# Mutations in a minibinder against ribosomal protein uS10

The target is uS10, a protein of the small ribosomal subunit. The site combines an exposed β-strand, the helix beside it and the loop that joins them.

Target sequence: MNTKVEGKGEPEIQQQMNRIRVTLNSPDVKKLEKVCSDLIRAAKENAVQVNGPVRMPTKTLRITTRKTPCGEGSKTWDRFQMRIHKRIIDLKSTSEIVKKITAIGISPGVDIEFTIANS

Starting binder, 70 residues: PSEEEIRQQNELPYVLILLSLRSRYIAAGRLNISFDEFFREFQRRAARYNLDAEEYREEIRREVRRWFGQ

Modelled complex:
């Protein structure tokens, strides 16, 4: 007989659960993927329902400048390009659990924004 | 609504704004953010959630000091 016993002590956690949208942006795709993986792992360790990561369109920043202050090369241009990668992860969680999850997933170079998605 | 219920409802946006700002400044490499600058940004974001930032001023000051050594 296979008997599953759920933790019945808190069957109403869903009443305090909020849908939280985590938006991650970074020019470094390797760090971005690592942070996403860390956040998802931490969410699963805390029994948090998680969806994603959803890949969003990459934003390309282009900056064109004049190259020379003088001389015959005055028509020369420098072009600089940066790509900003974006991912979305949705969580159903409480504020306490979000604090735990973000302690693990914070990394320099990755911008993480948290918003309430289902108001 | 009771004051406790209002505070419970406000805890989530407070935490989310706080963590978002910490992440923004860490990602930008800003290691010496002043409390005044942090709090100003917190107030701007709190307005979107009808959150009274002044209720959290001292708690935010403690967190900024902890994270950024202010």
């Amino acid at each position: 007989m296979n008997t599953k016993v759920e933790g019945k002590g808190e069957p109403e956690i869903q009443q305090q659960m909020n849908r939280i949208r985590v938006t991650l942006n970074s020019p470094d795709v390797k760090k971005l993927e690592k942070v996403c993986s860390d956040l998802i792992r931490a969410a699963k360790e805390n029994a948090v329902q998680v969806n994603g990561p959803v890949r969003m369109p990459t934003k390309t920043l282009r900056i064109t400048t004049r190259k020379t202050p003088c001389g015959e090369g005055s028509k020369t241009w420098d072009r600089f390009q940066m790509r900003i990668h974006k991912r979305i992860i949705d969580l159903k969680s409480t504020s306490e659990i979000v604090k735990k999850i973000t302690a693990i997933g914070i990394s320099p170079g990755v911008d993480i924004e948290f918003t309430i998605a289902n108001s | 609504p009771s004051e406790e219920e209002i505070r419970q409802q406000n805890e989530l946006p407070y935490v989310l704004i706080l963590l978002s700002l910490r992440s923004r400044y860490i990602a930008a490499g800003r290691l010496n953010i002043s409390f005044d600058e942090f709090f100003r940004e917190f107030q701007r974001r709190a307005a979107r959630y009808n959150l009274d930032a002044e209720e959290y001023r001292e708690e935010i000051r403690r967190e900024v000091r902890r994270w950024f050594g202010q």

All structures and binding changes described here are computational predictions rather than experimental observations.

The binder starts with helix 1 lying along the site. Its L12, L16 and L19 cover a largely hydrophobic surface that includes target I20, V98, F114 and I116. Binder S20 and S23 hydrogen-bond to the backbone of target F114 and I112, respectively, while binder R24 pairs with target D111 and E113. Each mutant is made from and compared with the working design, the best so far. Mutations always refer to the binder.

## L19D+S20I+Y49F

The predicted effect is strongly negative, and the starting design stays. No reliable binding pose emerges. L19D puts a carboxylate where leucine covered target V98 and F114, probably at a high desolvation cost, and S20I removes a hydroxyl beside the target backbone. Y49F, near target I116, is chemically milder, but its share cannot be separated.

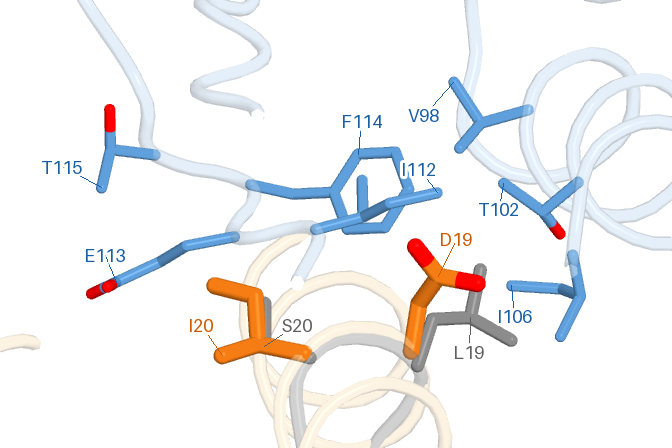
L19D+S20I overlaid on the earlier pose near target V98, T102 and F114, with old side chains gray, new ones orange and target residues blue. Throughout, dashed lines are the polar contacts of just the one model drawn; a bond that most other predictions lack is treated as absent in the text.

## E11R+R22Q+I26V

This mutant has a positive predicted effect and becomes the working design. E11R gives up a hydrogen bond to target S95 and removes a negative charge near target E96, although the arginine sits near the positive target K99. Binder Q22 rests against target I106, which the old arginine only grazed. The smaller V26 keeps target I106 and P108 and adds S107. Elsewhere, binder E63 gains a salt bridge to target K99. Better charge matching and a closer loop fit may both contribute.

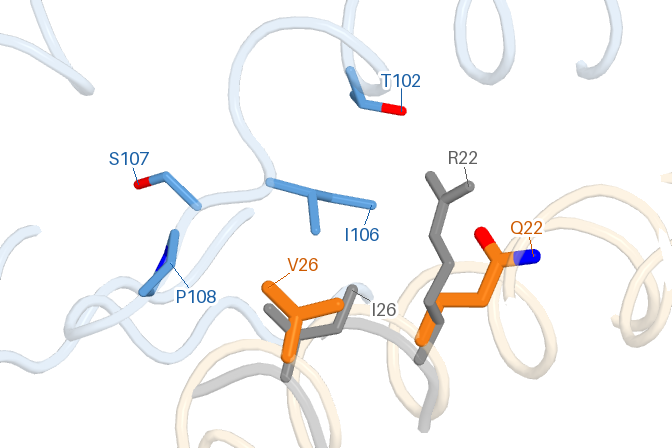
I26V+R22Q beside target T102, I106, S107 and P108.

## V15K+V26L+A27S

Here the predicted effect is negative, so the mutations are dropped. V15K shifts contact from target S95 to K99, bringing two lysines together. Binder L26 retains only target P108 of valine's partners, suggesting a poorer fit to the loop. A27S adds contact with target G109, and new hydrogen bonds appear elsewhere, but these gains apparently do not compensate.

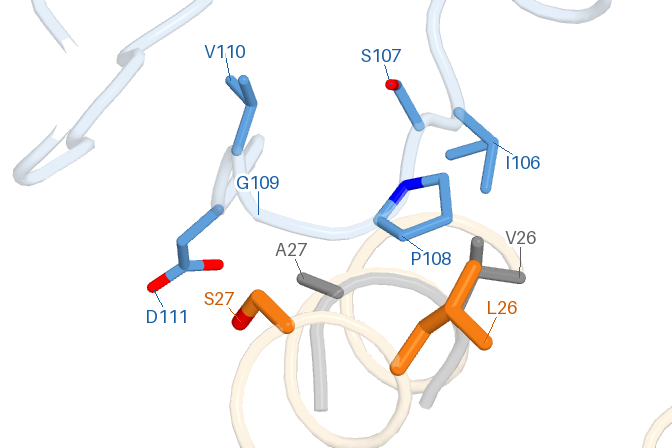
A27S+V26L along target I106 to D111.

## P13Y+E55L+W67K

The predicted effect is positive, and all three mutations join the working design. Binder Y13 lies against target I116, as proline did, and may suit the helix better because it restores a backbone NH. Position 55 has no persistent target contact before or after, and binder K67 only brushes target A103 and I106. A like-charge approach between binder R66 and target K99 also disappears. No single mutation can be credited.

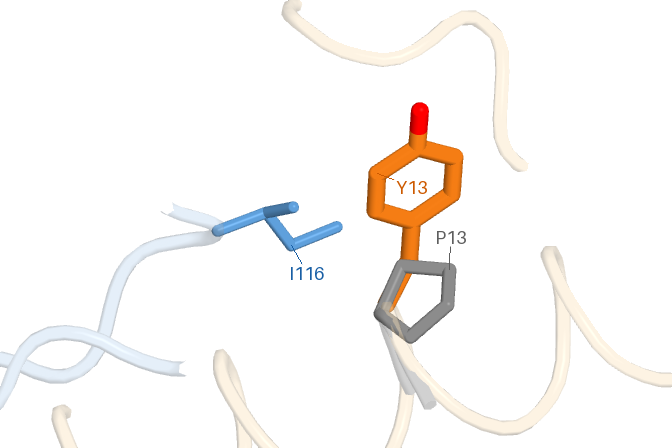
P13Y next to target I116.

## Y13H+L18F+S23T+E63P

A large negative effect is predicted, with no dependable pose. E63P removes the charge that paired with target K99 and may distort binder helix 3. S23T keeps a hydroxyl but adds a methyl group that could crowd the target I112 backbone. Y13H and L18F, near target I116 and K99 respectively, may also contribute.

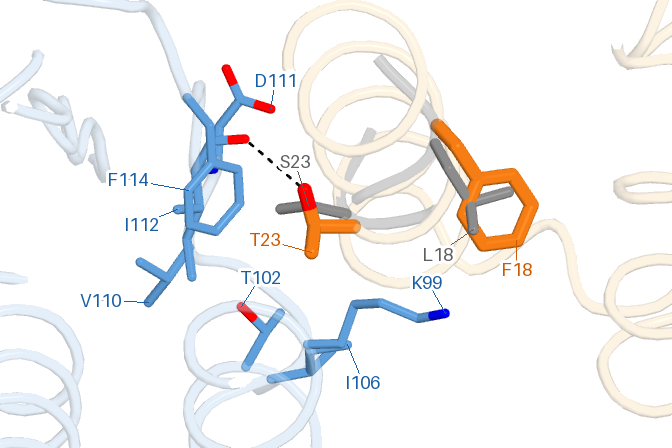
S23T+L18F with target K99, I106 and I112.

## E5L+L16W+V26Y

The predicted effect is strongly negative, and the binder's placement becomes uncertain. Binder L16 nestles among target I20, F114, T115 and I116, while V26 fits against the target loop. Large aromatic rings at these positions plausibly hold the helix away from the surface. Binder E5 was only marginally in contact.

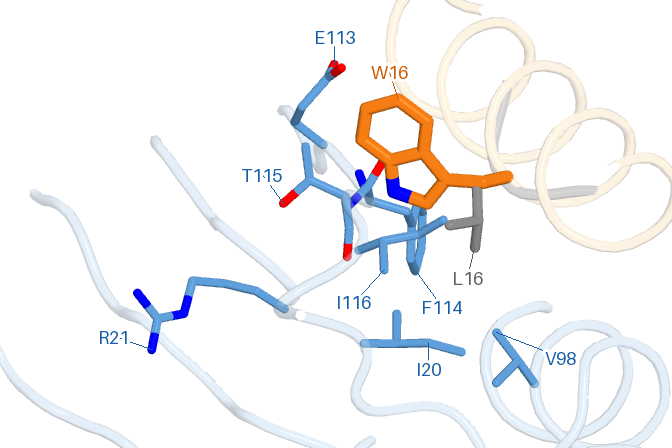
L16W superimposed on the earlier pose among target I20, F114 and I116.

## R11Y+V26L+A27Q

This combination has a strongly negative predicted effect. R11Y loses the salt bridge that arginine makes with target E96 in the working design, and binder L26 only skims target I106 and P108. Binder Q27 hydrogen-bonds to the backbone of target G109 and V110, which seems insufficient to offset the lost charge pairing and packing.

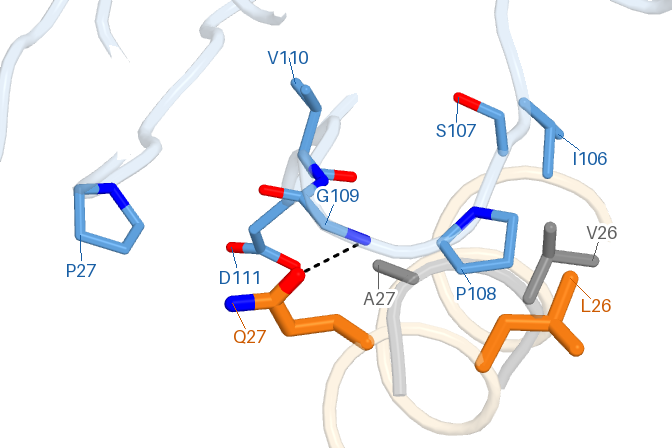
A27Q+V26L beside target I106, P108, G109 and V110.

## L16F+S20L+S23A+E63W

The prediction is a large negative effect, with the binder in a different pose. Its F16 and L20 now meet a patch around target N25 and D111, and W63 touches target I63 instead of pairing with K99. Both serine hydroxyls that faced the target strand are gone, so the helix may have lost the directional bonds that set its position.

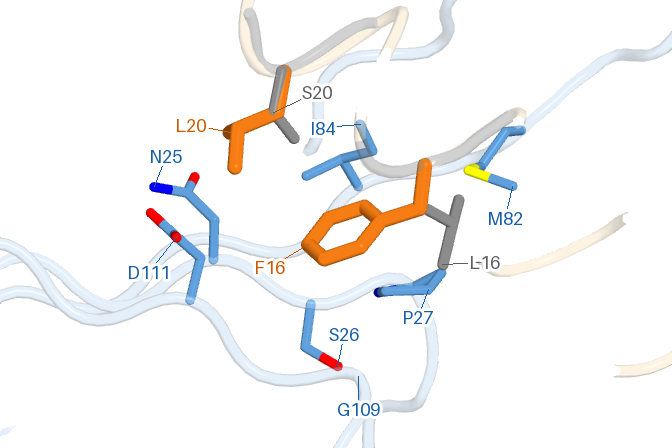
L16F+S20L near target N25, P27, M82 and D111, with the old binder overlaid on the new pose.

## R11E+Y13P+V26I+K67W

Restoring these four starting residues has a strongly negative predicted effect. At binder position 11, a salt bridge to target E96 becomes a like-charge encounter, and binder I26 loses target S107. Binder P13 still touches target I116, while W67 makes no lasting contact. The result supports the earlier substitutions as a group.

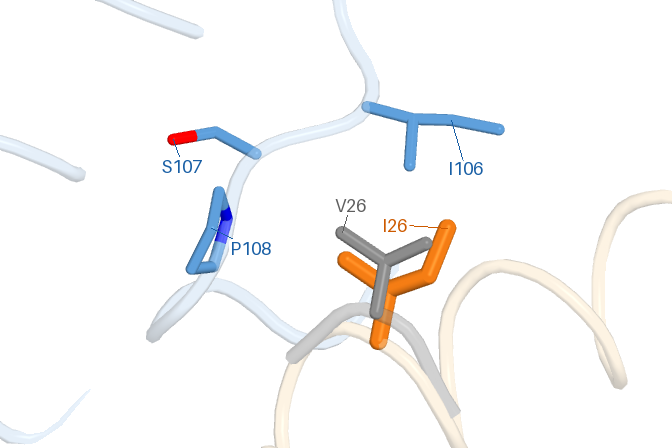
V26I against target I106, S107 and P108.

## Y13W+L16V+A27D

The predicted effect is strongly negative, leaving no trustworthy pose. Valine may be too short to fill leucine's place between target I20 and F114. A27D introduces an acid where alanine touched target D111, making repulsion likely. The role of the larger ring at binder position 13 is unresolved.

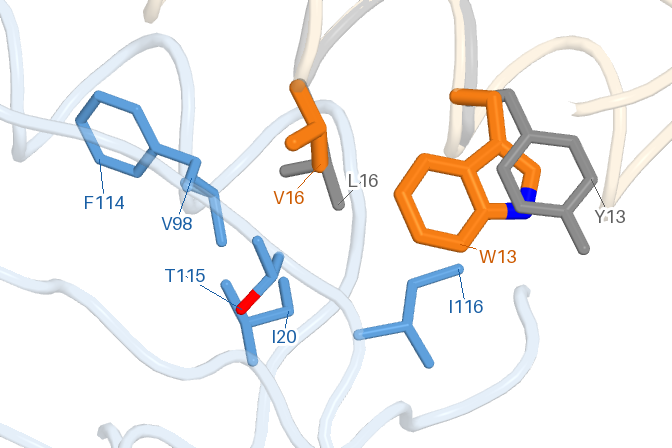
L16V+Y13W overlaid on the earlier pose near target I20, F114 and I116.

## Y13T+L18Y+A27I

For this mutant the predicted effect is large and negative, without a settled pose. Binder A27 lies close enough to target G109 for a hydrogen bond between their backbones, an approach that branched isoleucine could obstruct. Y13T also removes the ring from target I116, and L18Y enlarges a residue that hardly reached the target.

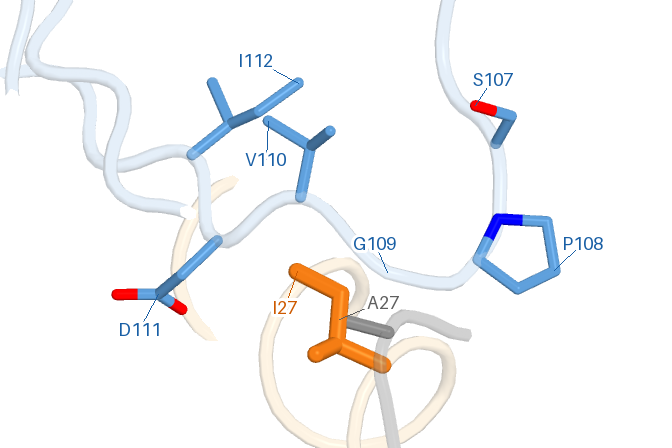
A27I beside target P108, G109 and D111.

## E4A+L18V+E63D

A strongly negative effect is predicted, which the contacts do not explain. Binder D63 retains the salt bridge to target K99, and positions 4 and 18 lose only glancing contacts. Valine and aspartate favor helices less than leucine and glutamate do, so the binder's own fold may suffer.

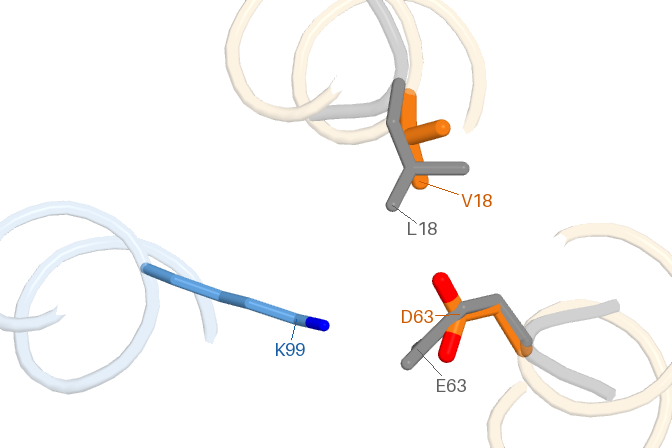
E63D+L18V with target K99.

## V26T+N32D+Q43R+Y56F

The predicted effect is roughly neutral, and the working design is retained. Threonine resembles valine in shape and keeps its contacts with target I106, S107 and P108. The other three positions have no sustained target contact in either form.

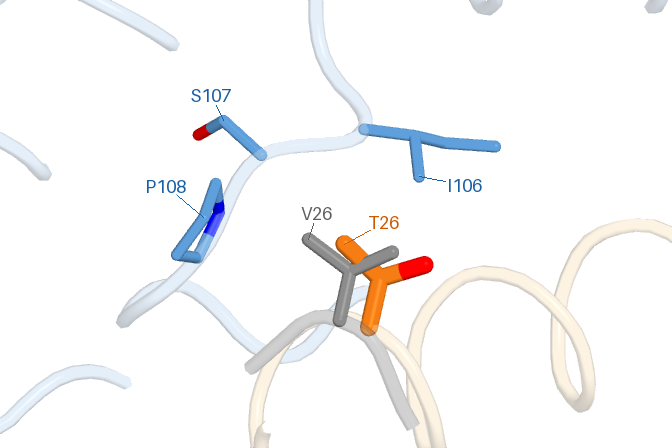
V26T against target I106, S107 and P108.

## V15A+L16F+S20N+E59R

These mutations have a strongly negative predicted effect and yield no reliable complex. L16F and S20N enlarge side chains that sit directly on the target strand around F114, possibly disturbing both packing and hydrogen bonding. V15A trims the residue touching target S95, and E59R places a positive charge near target K99.

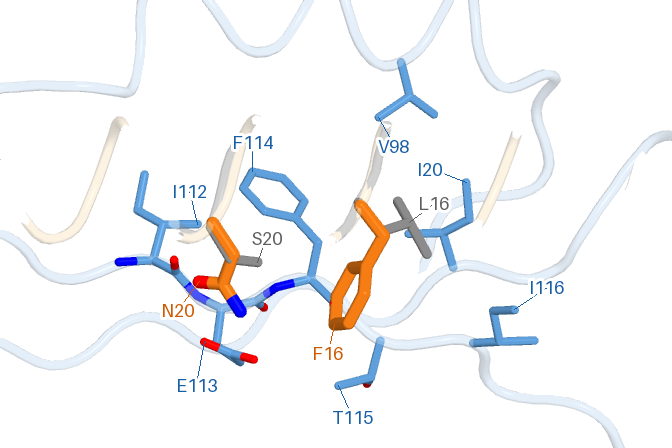
L16F+S20N superimposed on the earlier pose near target I20, E113 and F114.

## V15T+L16H+V26I

The predicted effect is strongly negative, with the pose undetermined. L16H puts a polar ring on the hydrophobic patch at target I20 and F114, a plausible cause. However, V15T also adds polarity near target S95, and V26I adds bulk at the target loop.

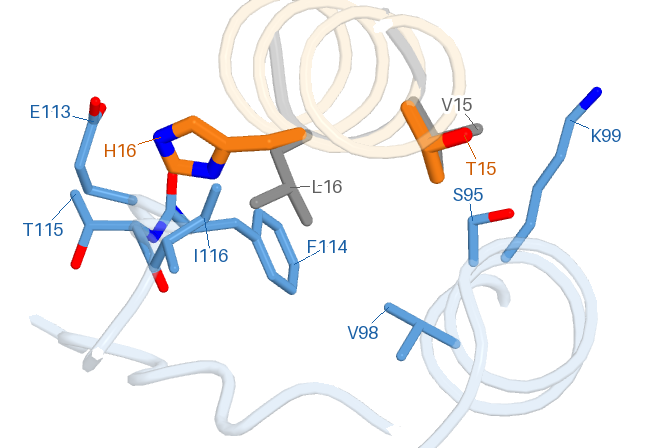
L16H+V15T overlaid on the earlier pose near target S95, V98 and F114.

## Q8D+S20A+R45F

A large negative effect is predicted, and the binder cannot be placed with confidence. S20A deletes the hydroxyl facing the target F114 backbone, and R45F removes a salt bridge to target E113, whereas binder Q8 was peripheral. Alanine is unlikely to crowd the interface, so lost polar bonds are the more natural explanation.

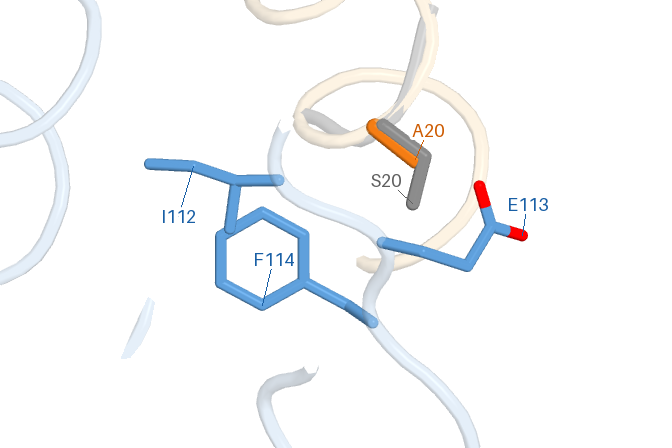
S20A superimposed on the earlier pose beside target I112, E113 and F114.

## L12V+V15Y+R24Y

The predicted effect is strongly negative, and no clear pose results. L12V shortens a side chain that spanned target N18, I20, S95 and I116, while V15Y adds bulk against target S95. R24Y removes the charge paired with target D111. Together they may loosen both ends of the contact helix.

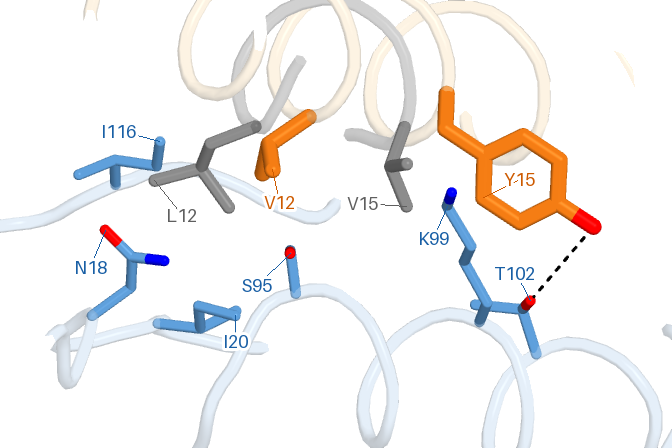
L12V+V15Y among target N18, I20, S95 and I116.

## R11K+L12Y+L16H+A27L

This set carries a strongly negative predicted effect, with no credible pose. R11K preserves the charge facing target E96, but both binder leucines that contact target I20 and I116 become more polar rings. A27L may additionally block the close approach to target G109.

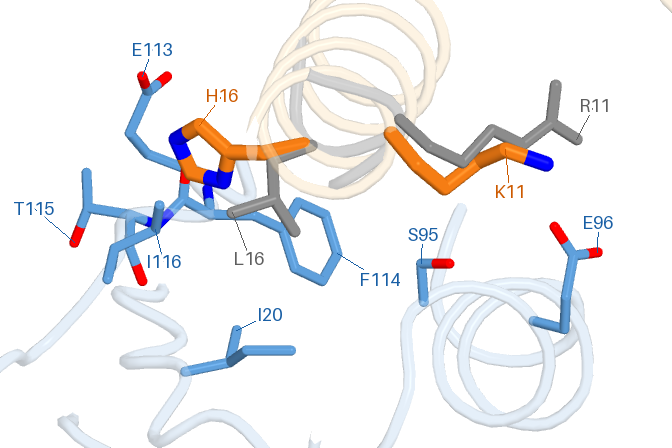
L16H+R11K overlaid on the earlier pose near target I20, E96 and F114.

## N32D+I33V+Q43R+Y56F

The predicted effect is positive, making this mutant the working design. None of these positions touches the target consistently, before or after, so any benefit is presumably indirect, perhaps through the binder's fold. N32D+Q43R+Y56F was neutral in combination with V26T. The difference could reflect I33V, the retention of binder V26, or both.

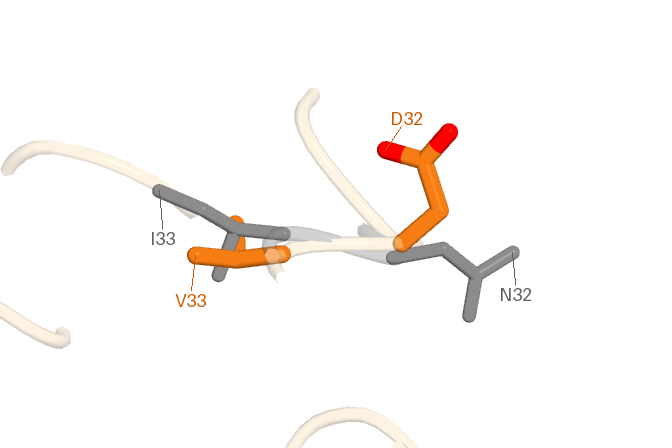
N32D+I33V, with no target residue near enough to show.

## The final design

The best design carries E11R+P13Y+R22Q+I26V+N32D+I33V+Q43R+E55L+Y56F+W67K. Relative to the start, the predicted effect is strongly positive, and the interface is modelled with confidence.

Final sequence: PSEEEIRQQNRLYYVLILLSLQSRYVAAGRLDVSFDEFFREFRRRAARYNLDAELFREEIRREVRRKFGQ

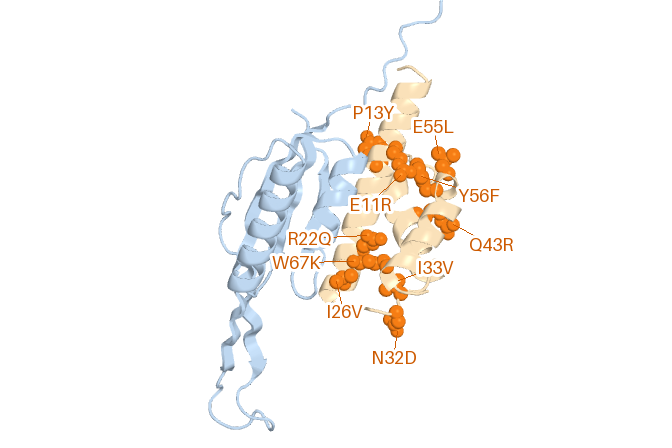
The final complex, with the target pale blue, the binder pale orange and side chains that differ from the start as orange spheres.

## What uS10 wants from a binder

The predictions favor a helix lying close along the target's exposed strand. Binder L12, L16 and L19 supply aliphatic packing on the surface formed by target I20, V98, F114 and I116, flanked by binder Y13 and V15. The small hydroxyl side chains of binder S20 and S23 suit the strand's backbone. At the target loop, the preference is for compact valine at binder position 26 and alanine at 27. Complementary charges surround this core: binder R11 pairs with target E96, R24 with target D111 and E113, and E63 with target K99.

Because the mutations come in groups, these individual preferences remain inferences. The predictions disfavor combinations that replace the binder's central leucines with polar, shorter or aromatic residues, alter either serine, enlarge positions 26 or 27, break the salt bridges, or put poor helix formers within its helices.